# Nanobody design against a STAS domain-containing protein

The target was a STAS domain-containing protein from Pseudomonadota.

Target sequence: MTQNEGNLRVIRQTNQNIVIMEGMLDHEFARSLVPLAEKLTPPIIFDASRVSLITAAGSRVLLAFYQHFGVKPVLLNASPNILDVLKLTGTINYITLANDQPSLLGSTAK

Starting nanobody, numbered sequentially along the chain: QVQLQESGGGLVQPGGSLRLSCTASESIDRFISMGWYRQISGKERELVARIRIAIDDTDYSDSVKGRFTITRDNTKNTVYLQMNSLKRGDTAVYYCNAFRIEGNIKEDIWGQGTQVTVSS

Folding the sequences together gives this model.
Amino acid sequence: MTQNEGNLRVIRQTNQNIVIMEGMLDHEFARSLVPLAEKLTPPIIFDASRVSLITAAGSRVLLAFYQHFGVKPVLLNASPNILDVLKLTGTINYITLANDQPSLLGSTAK
Amino acid sequence: QVQLQESGGGLVQPGGSLRLSCTASESIDRFISMGWYRQISGKERELVARIRIAIDDTDYSDSVKGRFTITRDNTKNTVYLQMNSLKRGDTAVYYCNAFRIEGNIKEDIWGQGTQVTVSS
Repeated sequence: MTQNEGNLRVIRQTNQNIVIMEGMLDHEFARSLVPLAEKLTPPIIFDASRVSLITAAGSRVLLAFYQHFGVKPVLLNASPNILDVLKLTGTINYITLANDQPSLLGSTAK
Repeated sequence: QVQLQESGGGLVQPGGSLRLSCTASESIDRFISMGWYRQISGKERELVARIRIAIDDTDYSDSVKGRFTITRDNTKNTVYLQMNSLKRGDTAVYYCNAFRIEGNIKEDIWGQGTQVTVSS
């Protein structure tokens, strides 16, 4: 079950949903996400690799997911400016952050 | 457990080409990204190239841009690194990495590595 048009695309995997986001996460993002939220269940990964900007309205959408499901969504590959807004709005406390840069300290194979 | 098998390393002259392959024991569609890292003797492992599987975004270190190309073939569960215009500074052990998140837990999977030696 994949995808919708516009700023969002959904990829369903066996045990999770990945929401590909693009552009600005603003009040229009919130309106696009509501119909998808009715169809999604946790775990949810919000992929921010193509996101350039988030507003306070956009950050509240992520908070709303936590409030609705009681499970922190994952926010993947968010840029530093996005993280700054999430810290300012307090939304960072209700999401799990991830990136696809591996830890290299334990990378040596035996 | 998921395993990654690299192949295609070897000895090549400066200016030459090699193609590395990394085959996963599962469908690569289950990963968020796959990529190549290298470890030059005496140095830390560093990113060479990465591809985000679902969206086809690619990411290259500055030292390889324009010379290396990462591609994939989902039917073979394989990611490739085409290395052209090789230089002595490219000599390293090259490691395949695959990244996914399962149940909110990050998982990094590494291959065993393949040696690339650029020497006259």

All structures and outcomes described here were predicted by a model, and none was measured in an experiment.

## The CDR loops and the surface around target D100

The first step, I32V/R52Y in the binder, was predicted to be harmful, and the starting design remained the running best. In CDR1, I32 had rested on target L76, while R52 in CDR2 had formed a salt bridge with target D100. The variant could not be placed with confidence. Shortening the hydrophobic side chain and removing the charge were both plausible causes.

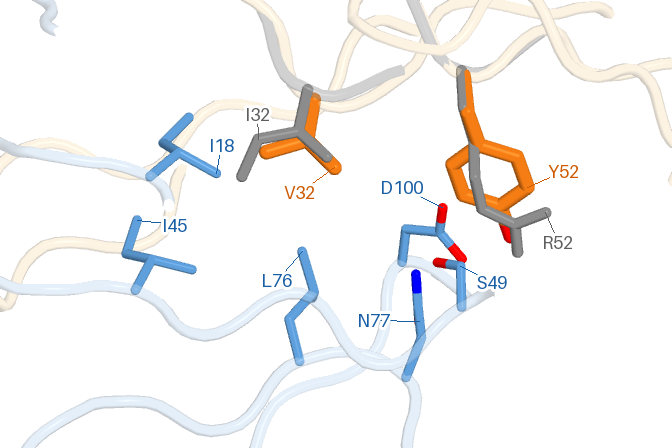
I32V/R52Y laid onto the earlier pose near target L76 and D100, with old side chains gray, new ones orange and target residues blue. These views use one predicted model apiece and draw its polar contacts as dashes; the description keeps to bonds found in a majority of the models.

With D57Q/F99K, the modelled interface also deteriorated. Binder D57 had paired with target R50, and F99 in CDR3 had lain against target L76, N99 and D100. Glutamine cannot form that salt bridge and lysine lacks a flat packing surface, which may explain why no reliable pose emerged.

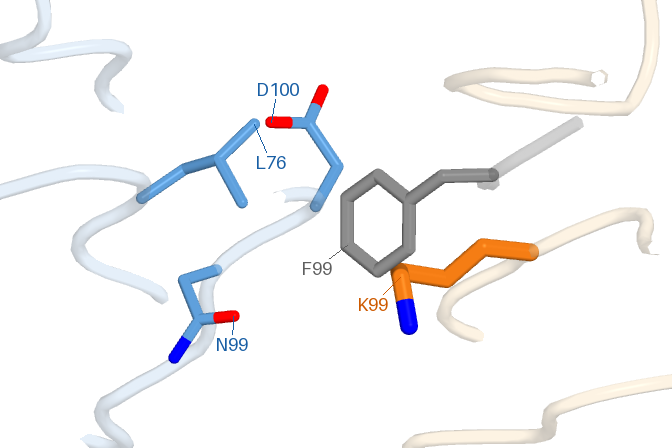
F99K beside target L76, N99 and D100.

R50K/F99Y was predicted to be helpful and became the running best. Binder K50, in CDR2, kept the arginine's salt bridge and backbone hydrogen bond to target D100, although with less packing. Y99 left target L76 but stayed against N99 and D100, adding a hydrogen bond to the backbone of N99. Elsewhere, binder Y37 reached target L104, and binder K106 bonded to the backbone of target L97. The pair preserved a positive charge and an aromatic ring while adding a hydroxyl, but neither replacement could be credited alone.

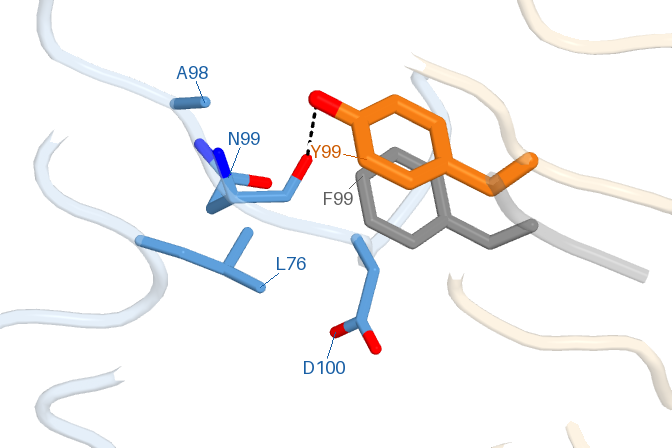
F99Y with target L76, A98, N99 and D100.

F31N/R52I made binding far less likely, by the model. The backbone of binder F31 had hydrogen-bonded to target Q13, and R52 had still been paired with target D100. No dependable pose was found. Asparagine could in principle make the same backbone bond, so the lost charge was the more obvious suspect, though the ring might have supported CDR1.

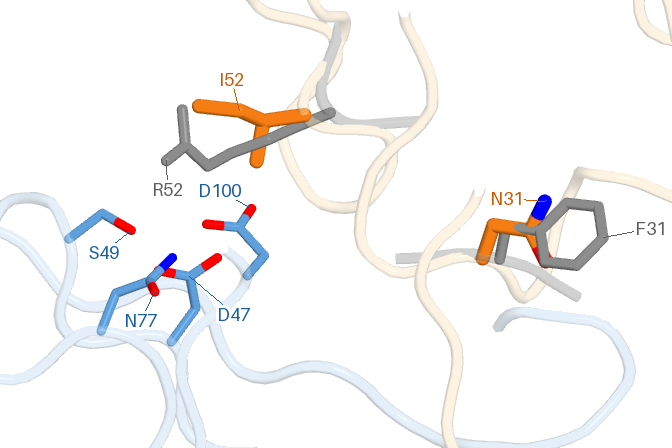
F31N/R52I laid onto the earlier pose, near target D47, S49, N77 and D100.

## The target's strands and the loop from N99 to P102

The modelled interface improved greatly with I55D/D108F, and both replacements were carried forward. In CDR2, I55 had only packed against target I20, whereas D55 kept that contact and formed a salt bridge with target R9. In CDR3, D108 had touched target P102, whereas F108 spread across D100, Q101 and P102. Binder R52 now lay against target I20 and D47, close to the like charge of R9, while binder K50 and Y99 lost their hydrogen bonds to the target backbone. An acid placed by R9 and a ring replacing an acid near D100 could both have contributed.

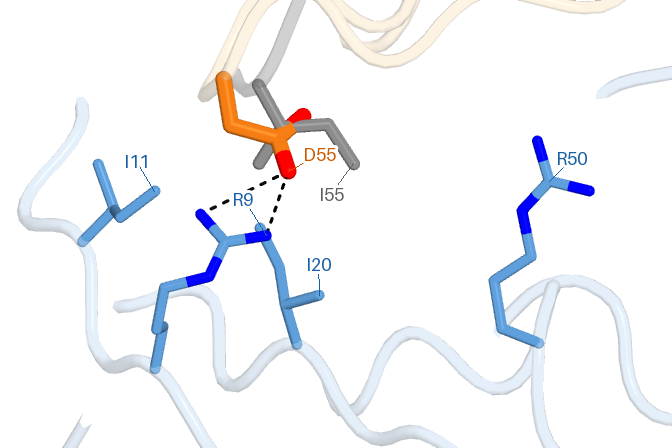
I55D among target R9, I11, I20 and R50.

I32L/Y99W was predicted to be very harmful. Binder I32 had only grazed the target, and L32 still brushed Q16, I18, I45 and L76 but no longer Q13 or D100. W99 added target L76 to the tyrosine's contacts. However, binder S33 lost its hydrogen bond to target D100, and binder I101 left target I45. The larger ring or the differently branched leucine may have displaced these neighbours.

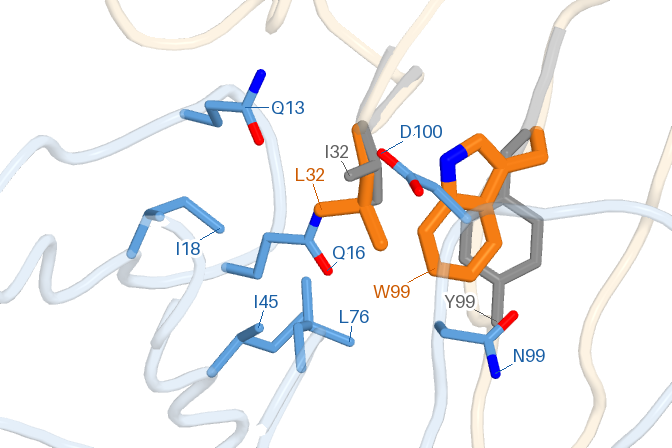
I32L/Y99W with target I18, I45, L76, N99 and D100.

After F31N/I32D, the design was less likely to bind, by the model. The nanobody adopted another pose, in which neither new residue held a steady contact and the backbone bond from position 31 to target Q13 was gone. Aspartate was probably a poor match for the hydrophobic patch of target I18, I45 and L76 that isoleucine had faced.

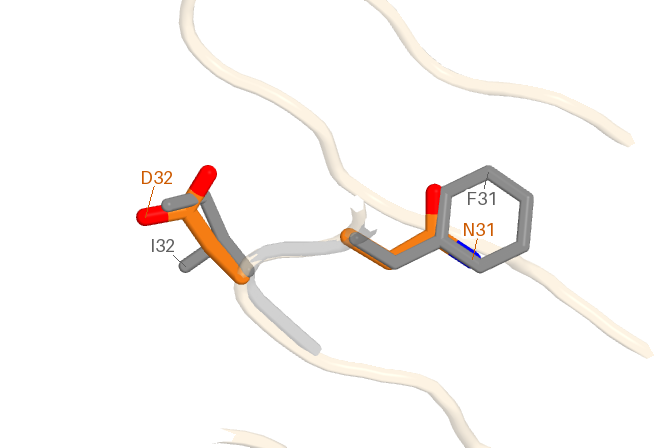
F31N/I32D with the old binder laid onto the new pose and no target residue near enough to draw.

K50N/R52K caused the modelled interface to deteriorate sharply. Binder K50 had formed a salt bridge with target D100, and R52 with target D47. The variant had no trustworthy pose. Asparagine removed one charge, and lysine, though positive, may not have reproduced the reach and flat packing surface of arginine.

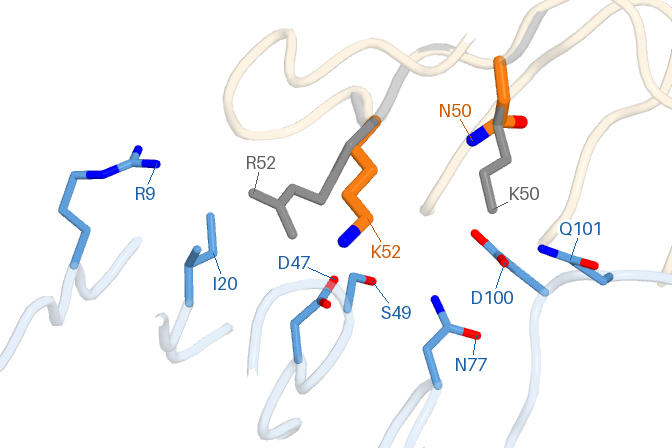
K50N/R52K laid onto the earlier pose, near target R9, I20, D47 and D100.

## The flanks of CDR2 and CDR3

T58P/K106Q was predicted to be helpful and gave the new running best. In CDR2, P58 kept the threonine's backbone hydrogen bond to target R50. In CDR3, Q106 stayed against target A98, as lysine had, and added a hydrogen bond to the backbone of target N99. Binder R30, A54 and Y99 also gained packing on target T14, Q13 and L76, respectively. Proline may have steadied its loop while the amide supplied a well-placed polar contact, but their effects were not separated.

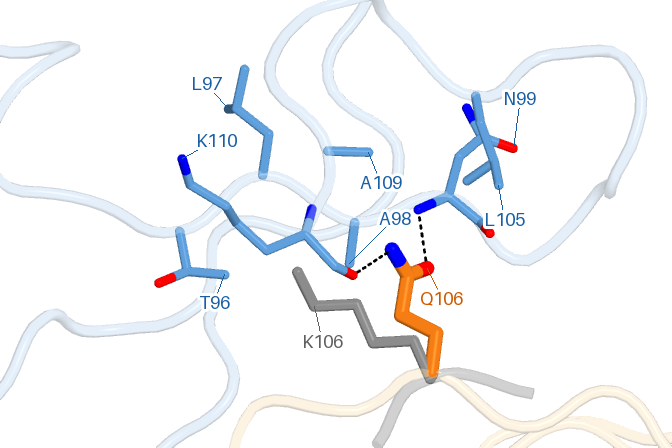
K106Q beside target L97, A98 and N99.

The model judged D59Q/Y99R much less likely to bind. Binder position 59, in CDR2, had no stable contact with either side chain. R99 bonded to the backbone of target N99 and stayed against D100, but gave up the tyrosine's packing on L76 and N99. Binder P58 and Q106 lost their contacts too. New hydrogen bonds from binder K50 and R52 evidently did not compensate, suggesting that position 99 suited a six-membered ring better than a flexible cation.

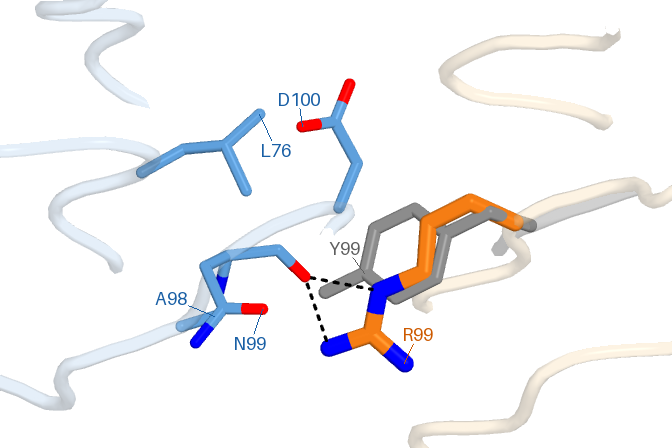
Y99R against target L76, A98, N99 and D100.

P58W/Q106L was predicted to be strongly harmful, and left the pose uncertain. Binder P58 had bonded through its backbone to target R50, and Q106 to the backbone of target N99. A leucine side chain cannot make that hydrogen bond, and tryptophan exchanged proline's constraint for considerable bulk. Either change could have unsettled the complex.

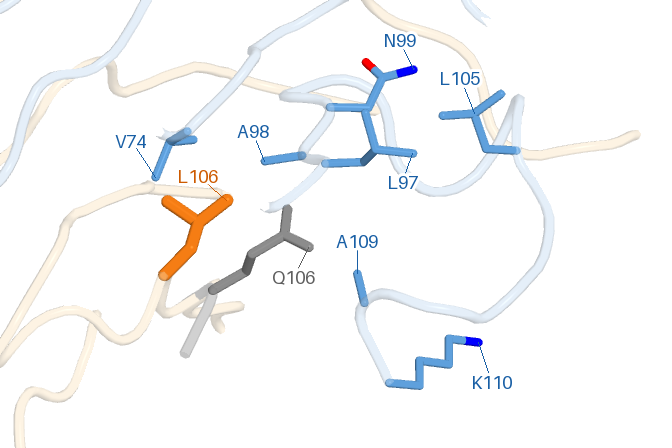
Q106L near target V74, L97, A98 and N99.

The modelled interface deteriorated under S33G/K50R. In CDR1, glycine removed the hydrogen bond from S33 to target D100. Binder R50 retained the lysine's salt bridge to D100 but not its packing. A nearby positive charge thus seemed insufficient to make up for the other contacts around this aspartate.

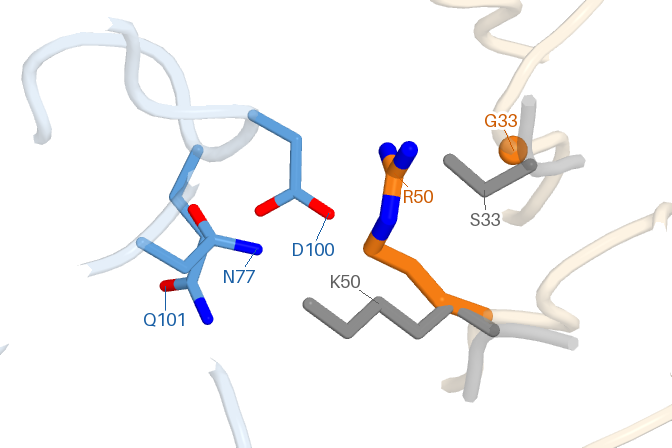
S33G/K50R near target N77, D100 and Q101.

By the model, P58E/N104E lowered the likelihood of binding. Binder E58 kept the backbone bond to target R50, and binder position 104, in CDR3, made no lasting contact before or after. Binder Q106 gained a bond to the backbone of target L97, but R30 and A54 lost their packing on target T14 and Q13. The replaced residues' own contacts did not explain the result, although CDR2 may have loosened without proline.

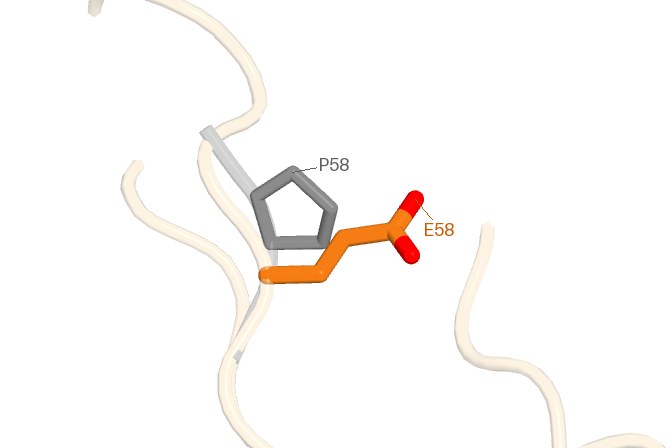
P58E, with no target residue close enough to be drawn.

## CDR1 and CDR2 along the target's strands

R52K/A54E was predicted to be highly harmful. Binder R52 had lain against target I20 and paired with D47, and A54 had fitted against target I11 and Q13. The nanobody moved to a different pose, in which neither replacement engaged the target steadily. Lysine may again have been an inadequate substitute, or glutamate too large and polar for the alanine's place.

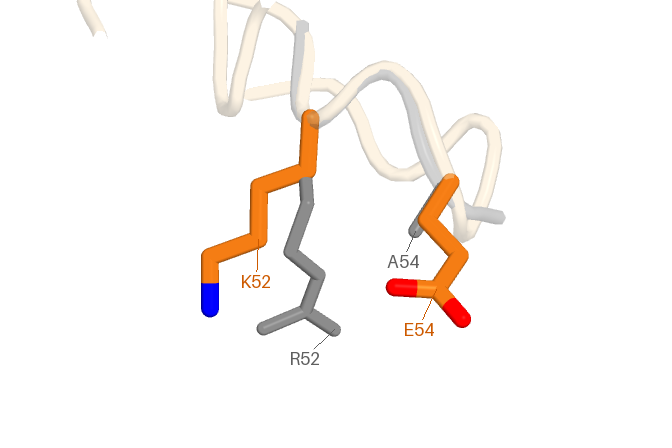
R52K/A54E with the old binder laid onto the new pose and no target residue within drawing range.

For F31S/P58Y, the modelled interface deteriorated even though both binder positions kept their backbone hydrogen bonds, to target Q13 and R50 respectively. The contacts offered no explanation. Phenylalanine and proline might instead have mattered for the shape of their loops.

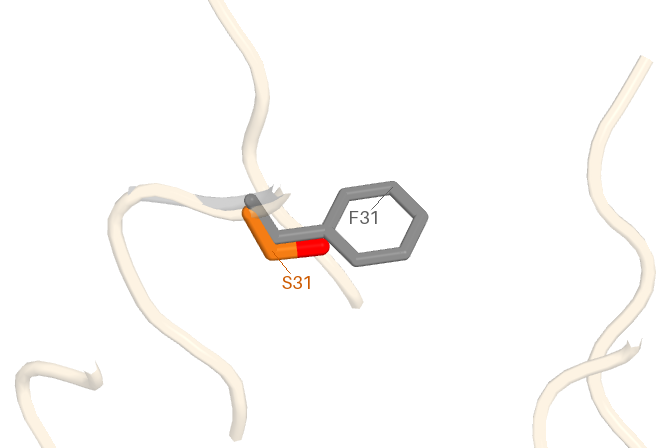
F31S, with no target residue near enough to be shown.

D55Y/Q106H left the design less likely to bind, by the model. Binder Y55 packed against target I20, D47, S49 and R50 and hydrogen-bonded to D47, but abandoned the salt bridge to R9. H106 stayed on target A98 without bonding to N99. As the pose shifted, binder R52 paired with target D100 again, while binder R30, F31 and S33 lost contacts with target T14, Q13 and D100. Broader packing apparently did not make up for the lost charge pair and the disturbance of CDR1.

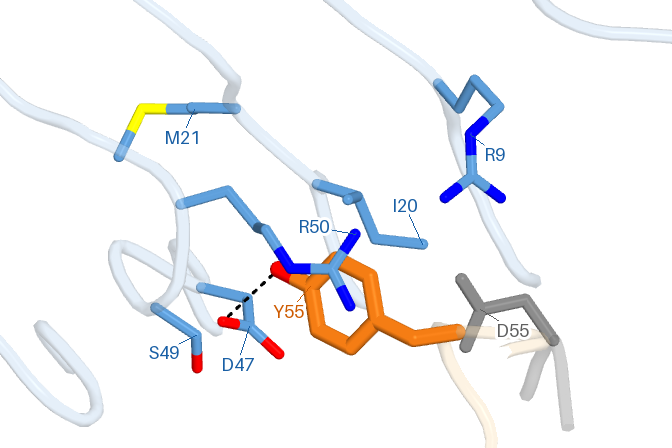
D55Y with the old binder laid onto the new pose, beside target R9, I20, D47, S49 and R50.

The prediction for I32Y/K50T was that it would be very harmful. Binder Y32 exchanged the isoleucine's packing on target I45 for contacts with D47, L76 and D100, including a hydrogen bond to D47. T50 lost the lysine's hold on target D100. Binder I101 and G103 gained backbone bonds to target Q16, but D29, R30 and R52 lost contacts with target Q13, T14 and D47. The missing salt bridge, or tyrosine crowding R52, could have accounted for the decline.

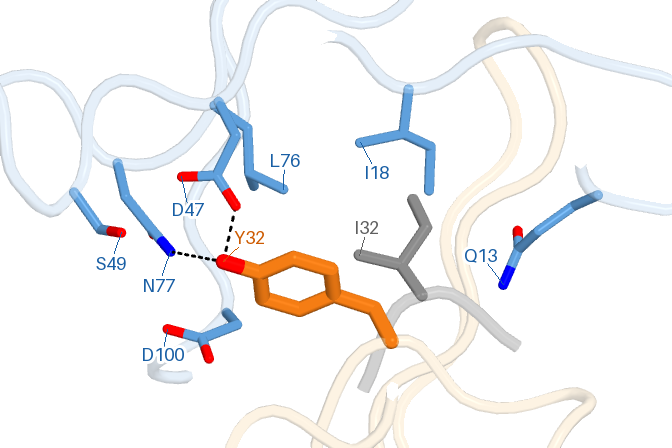
I32Y among target I18, D47, L76 and D100.

F31D/R52N made the modelled interface deteriorate severely. In the different pose that resulted, binder D31 did not keep the backbone bond to target Q13, and N52 kept none of the arginine's contacts with target I20 and D47. A short, neutral amide was probably unable to take over either the packing or the salt bridge.

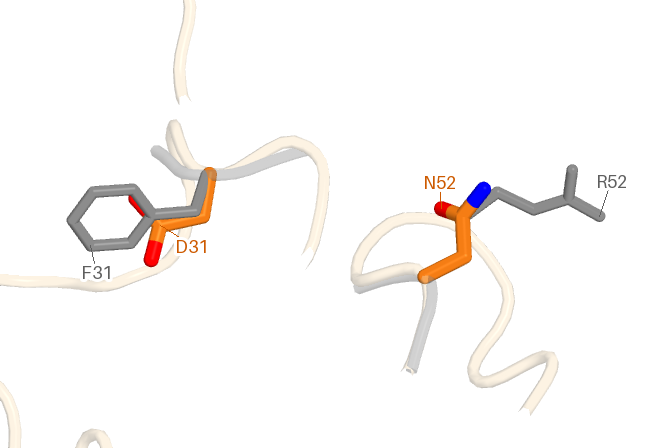
F31D/R52N with the old binder laid onto the new pose and no target residue close enough to appear.

## The complete interface

The best design overall carried R50K/I55D/T58P/F99Y/K106Q/D108F. Its interface was predicted with confidence, and by the model it was far more likely to bind than the starting nanobody.

Final sequence: QVQLQESGGGLVQPGGSLRLSCTASESIDRFISMGWYRQISGKERELVAKIRIADDDPDYSDSVKGRFTITRDNTKNTVYLQMNSLKRGDTAVYYCNAYRIEGNIQEFIWGQGTQVTVSS

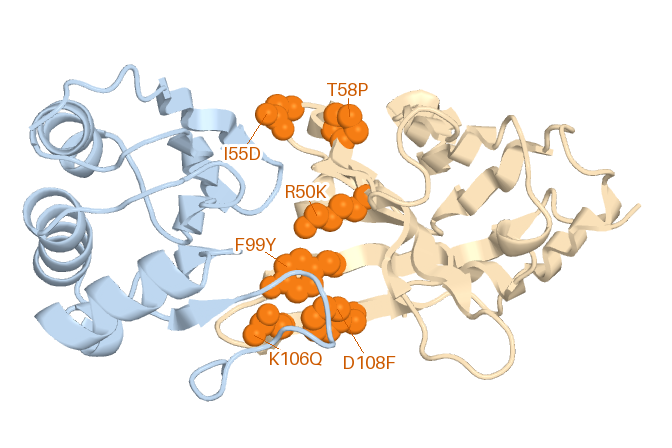
The whole final complex, with the target pale blue, the binder pale orange and the side chains that differ from the start as orange spheres.

The predictions favored matching charges across CDR2: binder K50 against target D100, R52 against target D47, and D55 and D57 against target R9 and R50. They also favored serine at binder position 33, bonded to target D100, a small residue at 54 against target I11 and Q13, and proline at 58. In CDR1, the preferred design kept F31, with its backbone bonded to target Q13, and I32 against target I45. In CDR3, the model favored tyrosine at 99 against target L76, N99 and D100, glutamine at 106 for the backbone of target N99, and phenylalanine at 108 over target D100 to P102, with framework Y37 and W110 also covering P102.

Because replacements always came in pairs, these preferences remained inferences. The predictions argued against replacing binder R52, even with lysine, removing the charge at 50 or 55, altering F31 or I32, and placing a cation or tryptophan at 99. Added bulk and new contacts were not favored when they came at the expense of the existing salt bridges and hydrogen bonds.